User: The target is a bacterial NadR/Ttd14 AAA domain-containing protein: MAGNLKVGVVGACGTGKSELVTRLKKRGIDAHHIAQEHSYTPHMWQIVTNPDILIYLKVSFNVSLERKNFNLTFDEFNEQLQRLRHAEAHADLIINTDSLTPDEVFEDVMTSLLEI

The starting antibody Fv is: VH: QVQLVQSGAEVKKPGASVKVSCKASGYSAILSVVSWVRQAPGQGIEWMGWIIFNPVITNYAQKVQGRVTMTTDRSTSTAYMDLRSLRSDDTAVYYCARLFRFKDPSGRIKTSKYVWGQGTTVTVSS VL: DVVMTQSPLSLPVTLGQPASISCRSSQSLLLGSGTNSLNWFQQRPGQSPRRLIYKASNRASGVPDRFSGSGSGTDFTLKISRVEAEDVGFYYCMQLLHGKMTFGGGTKVEIK

Where does it sit?

Expert: It covers the target's C-terminal helix and tail, E107 to I116, and reaches patches around L5, R27 and D52. Numbering is sequential along each chain; antibody residues are marked heavy or light, and the rest are the target's. All structures and binding effects here are predictions, not experimental findings.

User: Light S37 hydrogen-bonds to E115, light L96 rests against T111, L114 and E115, and light H98 against E107. Do light S37V, L96K and H98E together gain affinity?

Expert: No, predicted affinity falls. The lysine forms a salt bridge with E115, but the valine cannot keep serine's hydrogen bond and the glutamate faces acidic E107. Either could contribute, as could losing the leucine.

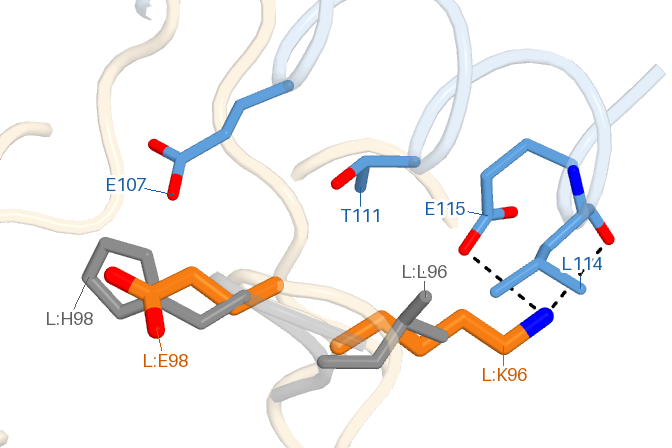
Light L96K and H98E near E107, T111, L114 and E115, with old side chains gray, new ones orange and target residues blue. Dashes in these pictures mark polar contacts in a single prediction; only those that persist from model to model count as bonds in the text.

User: Light G32's backbone hydrogen-bonds to D108, and light N39 bonds to E115. Light G32P with N39T binds about like the current lead: true or false?

Expert: True, as modelled. Both bonds go, but proline meets L100 and D108, and light S33 picks up bonds to D108, perhaps compensating.

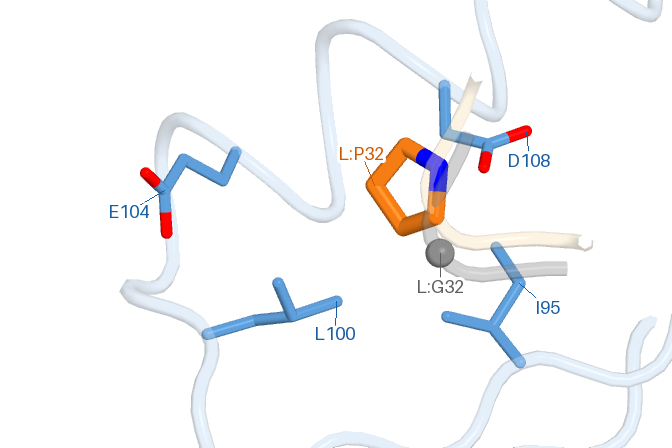
Light G32P near I95, L100, E104 and D108.

User: Heavy I30 contacts N4 and L5, light L31 contacts D108 and T111, and light S33 grazes L93 to I95. Would heavy I30F with light L31N and S33N be a step backward?

Expert: Yes, predicted binding worsens. Light N33 reaches L93 and I95, but the other two new residues only skim the target. Losing two aliphatic contact points plausibly outweighs that gain.

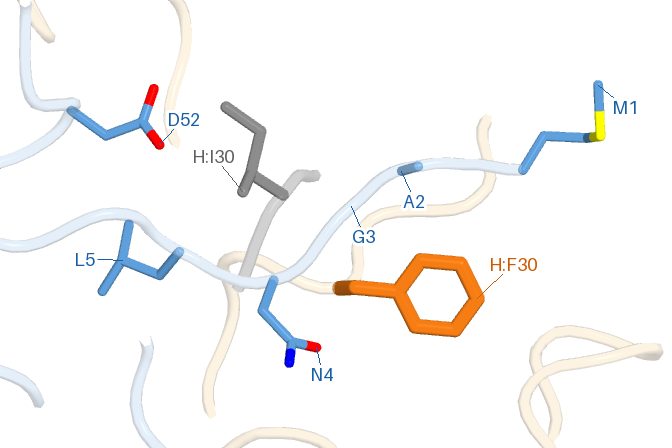
Heavy I30F near G3, N4 and L5.

User: Heavy W50 lies against L114. How would you characterise heavy W50Y?

Expert: Predicted binding is essentially unchanged. The smaller ring makes no steady contact, suggesting that tryptophan's contact is dispensable.

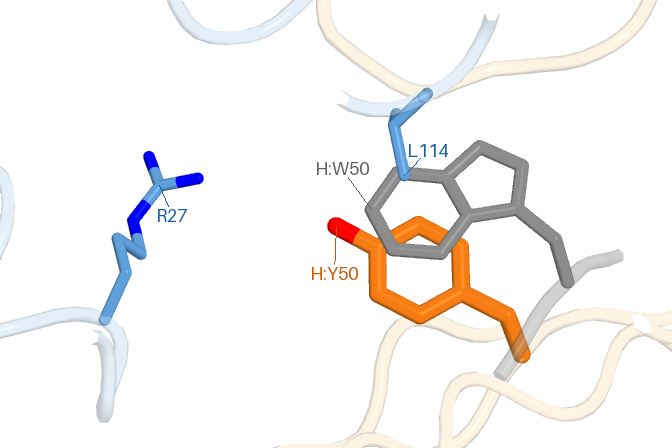
Heavy W50Y near R27 and L114.

User: Light G32 bonds to D108, and light L97 brushes T111. Do light G32R and L97E raise affinity?

Expert: No, computed affinity drops. Arginine pairs with E104, but the D108 bond goes, the glutamate finds no partner, and distant heavy R108 loses its hold on W45, P51 and D92. The antibody may be shifting as a whole.

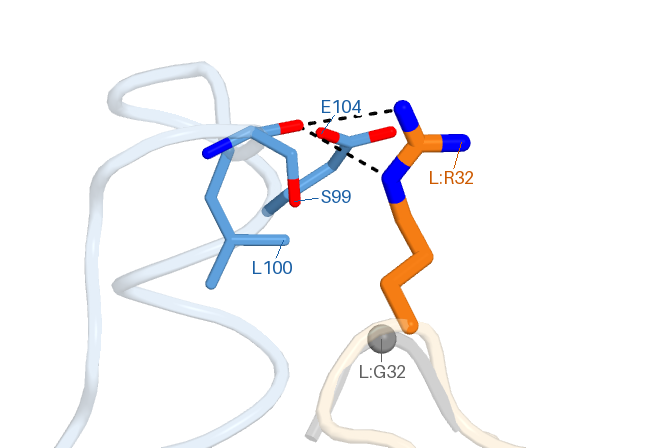
Light G32R near S99, L100 and E104, with the old binder laid onto the new pose.

User: Heavy L31 touches L5. Heavy L31F binds about like the current lead: true or false?

Expert: True, in the prediction. The ring adds L113 while heavy I30 loses L5, probably an even trade.

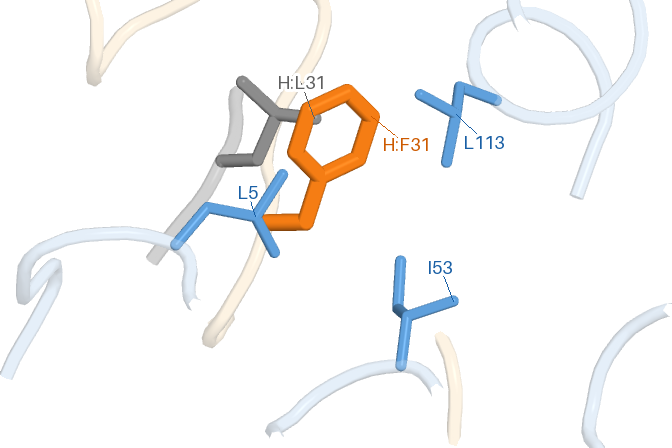
Heavy L31F near L5, I53 and L113.

User: Light G99 only grazes L114. Would light G99M be a setback?

Expert: No, it is a predicted step forward and becomes the current lead. Methionine reaches R27 and M110, so its flexible, nonpolar chain probably fills space that glycine leaves empty.

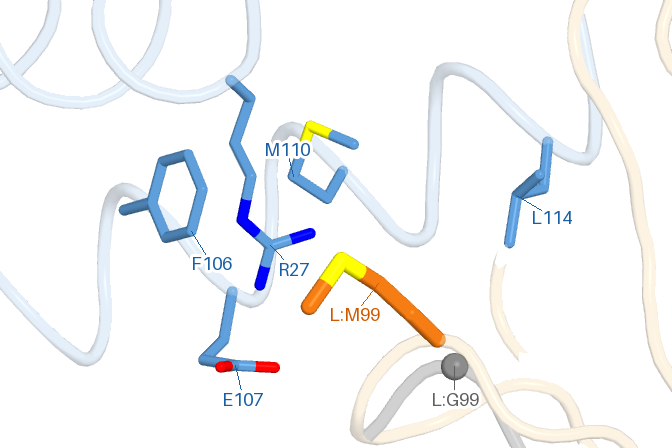
Light G99M near R27, F106, E107, M110 and L114.

User: In this lead, light G32 makes backbone hydrogen bonds with N96's backbone and with D108. What is the outcome of light G32L?

Expert: Predicted binding is severely impaired. Leucine contacts I95, L100 and D108 and keeps the D108 bond, but the N96 bond disappears and heavy CDR2 loosens from G3 and I29. A long side chain here may lever the antibody out of position.

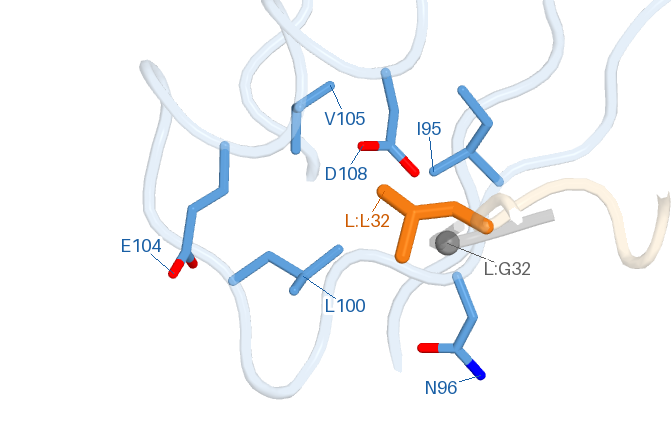
Light G32L near I95, N96, L100 and D108.

User: Heavy L31 touches L5, heavy R101 bonds to the backbone of L113 and I116, and light S33 skims L93 to I95. Do heavy L31F, heavy R101Y and light S33T gain affinity?

Expert: Yes, predicted affinity improves, and all three carry forward. Phenylalanine adds L113, tyrosine bonds to the backbone of L113 and E115, and threonine remains peripheral. Heavy I109 also engages D92. Heavy CDR3 may be better seated, but no single mutation can take the credit.

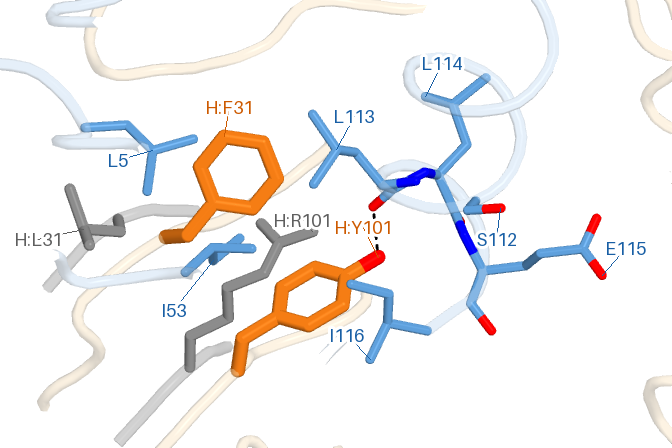
Heavy R101Y and L31F near L5, I53, L113, E115 and I116.

User: Heavy Y114 has no steady contact, and light L97 brushes T111. Heavy Y114E with light L97V binds about like the current lead: true or false?

Expert: False; it is predicted to bind better and becomes the current lead. Neither position gains contacts, so the cause is unclear. It may be indirect, since heavy I57 now reaches M110 and light M99's backbone bonds to T111.

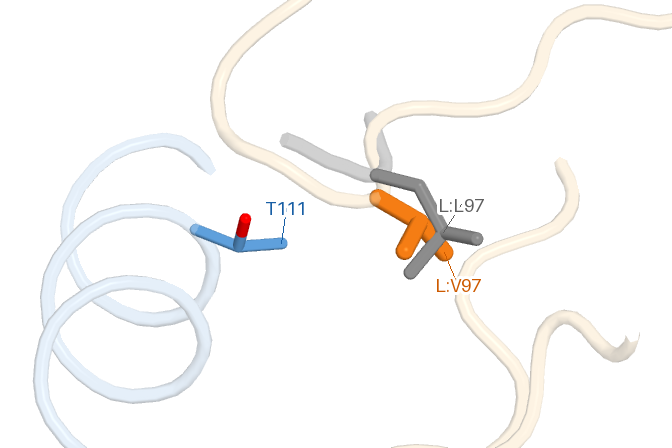
Light L97V near T111.

User: Heavy K103 bonds to P51's backbone and touches D52, while heavy S112 has no steady contact. Would heavy K103R with S112T be a step backward?

Expert: No, the prediction is more like standing still. Arginine forms a salt bridge with D52, perhaps offset by losing the P51 bond and heavy R108's bonds to A89 and A91.

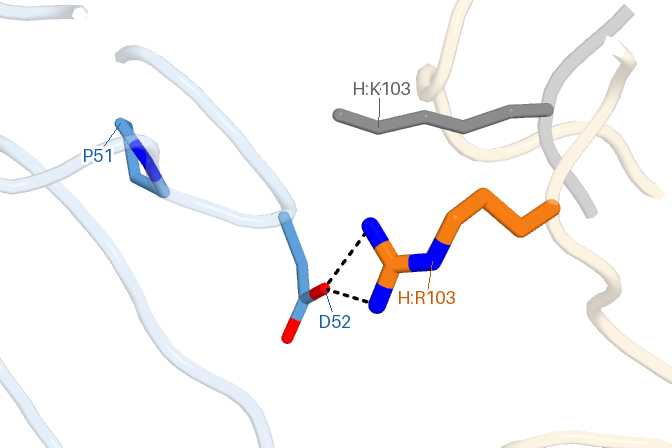
Heavy K103R near P51 and D52.

User: How would you characterise heavy S112T alone, at that noncontacting position?

Expert: Computed binding stays about the same. Threonine also stays off the target, so its extra methyl probably has little to do.

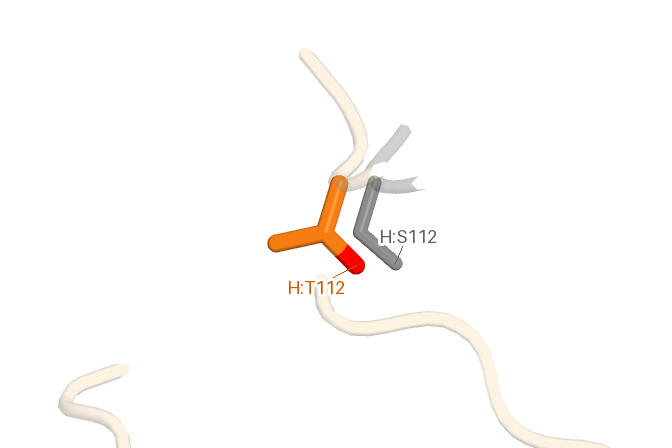
Heavy S112T, with no target residue close enough to draw.

User: Heavy S28 has no steady contact, and heavy K103 meets P51 and D52. Does heavy S28T with K103R increase affinity?

Expert: No, predicted affinity holds level. Threonine finds no partner, and the D52 salt bridge again comes with losses, including contacts to I53 and M110. Either basic residue seems adequate.

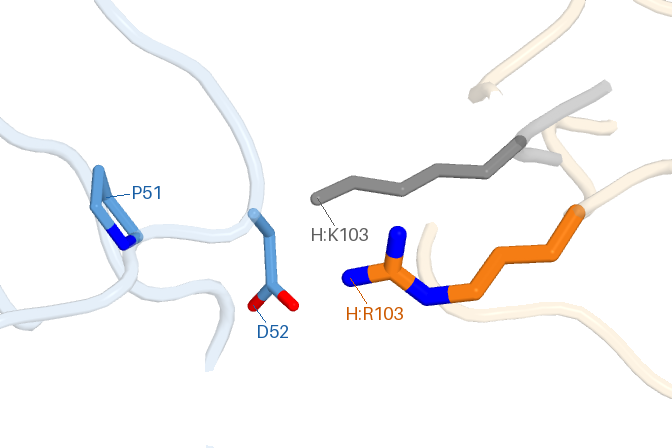
Heavy K103R near P51 and D52, in the candidate with heavy S28T.

User: Heavy Y101 bonds to the backbone of L113 and E115, and heavy I109 engages I53 and D92. Heavy Y101I with I109T binds about like the current lead: true or false?

Expert: True, as modelled, although both positions lose steady contact. Heavy K103 gains a salt bridge to D52 and heavy K110 bonds to its backbone, so the loop may have alternative grips.

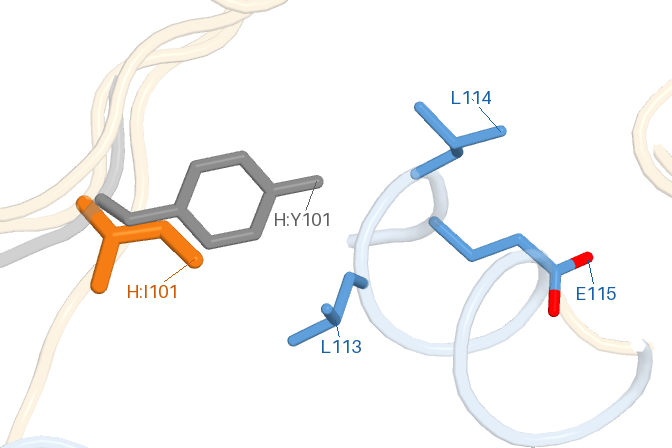
Heavy Y101I near L113, L114 and E115.

User: Heavy I57 contacts R27, I29 and M110, light G32 bonds to N96 and D108, and light L96 covers T111, L114 and E115. Would heavy I57T with light G32P and L96K set the binder back?

Expert: Yes, predicted binding worsens sharply. Threonine keeps only R27, proline loses both bonds, and lysine leaves T111, bonding to L114's backbone instead. Proline lacks a backbone NH, which may matter more now that there is an N96 bond to lose, but the three effects cannot be separated.

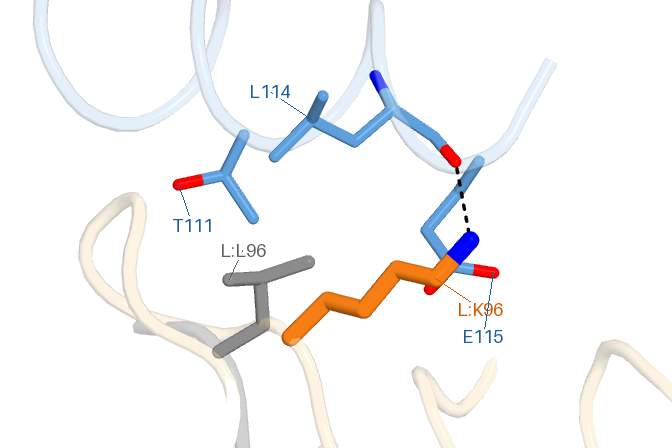
Light L96K near T111, L114 and E115.

User: Light L96 also bonds to T111 through its backbone. What is the outcome of light L96I alone?

Expert: Predicted binding is about unchanged. Isoleucine retains only the packing against T111, so a nonpolar side chain there may be enough.

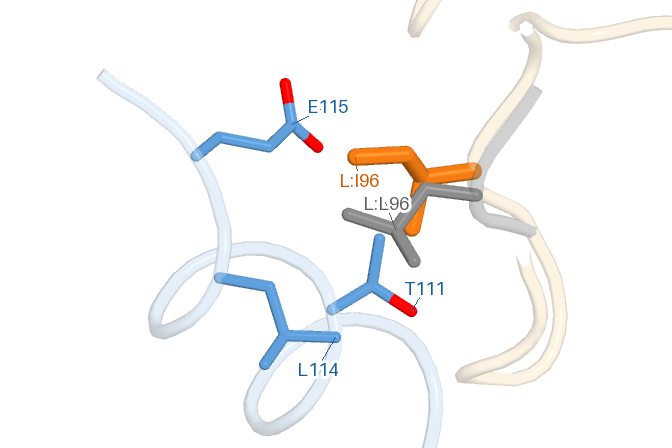
Light L96I near T111, L114 and E115.

User: Which design is best overall?

Expert: The lead carrying heavy L31F, R101Y and Y114E with light S33T, L97V and G99M. It is predicted to bind far better than the start, with a confidently modelled interface: VH: QVQLVQSGAEVKKPGASVKVSCKASGYSAIFSVVSWVRQAPGQGIEWMGWIIFNPVITNYAQKVQGRVTMTTDRSTSTAYMDLRSLRSDDTAVYYCARLFYFKDPSGRIKTSKEVWGQGTTVTVSS VL: DVVMTQSPLSLPVTLGQPASISCRSSQSLLLGTGTNSLNWFQQRPGQSPRRLIYKASNRASGVPDRFSGSGSGTDFTLKISRVEAEDVGFYYCMQLVHMKMTFGGGTKVEIK

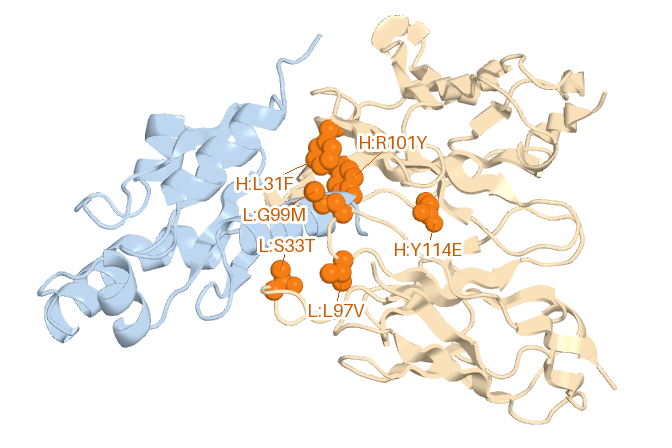
The final complex, with the target pale blue, the binder pale orange and side chains that differ from the start as orange spheres.

User: What does this target want from a binder?

Expert: The predictions favor nonpolar cover along the C-terminal helix. Light M99 against F106, E107 and M110 is the clearest gain, supported by leucine or isoleucine at light 96, light L31 over T111, and heavy I57 across I29 and M110. Heavy 31 accepts leucine or phenylalanine against L5.

The favored design also keeps polar anchors: light G32's backbone at N96 and D108, light S37 at E115, light H98 at E107, and a basic residue at heavy 103 beside D52. Heavy CDR3 otherwise tolerates several changes.

The predictions argue against long side chains at light 32, especially leucine, and, less conclusively, against making light 31, light 96 or heavy 57 polar. A new salt bridge is no assurance of better predicted binding when existing contacts are lost with it.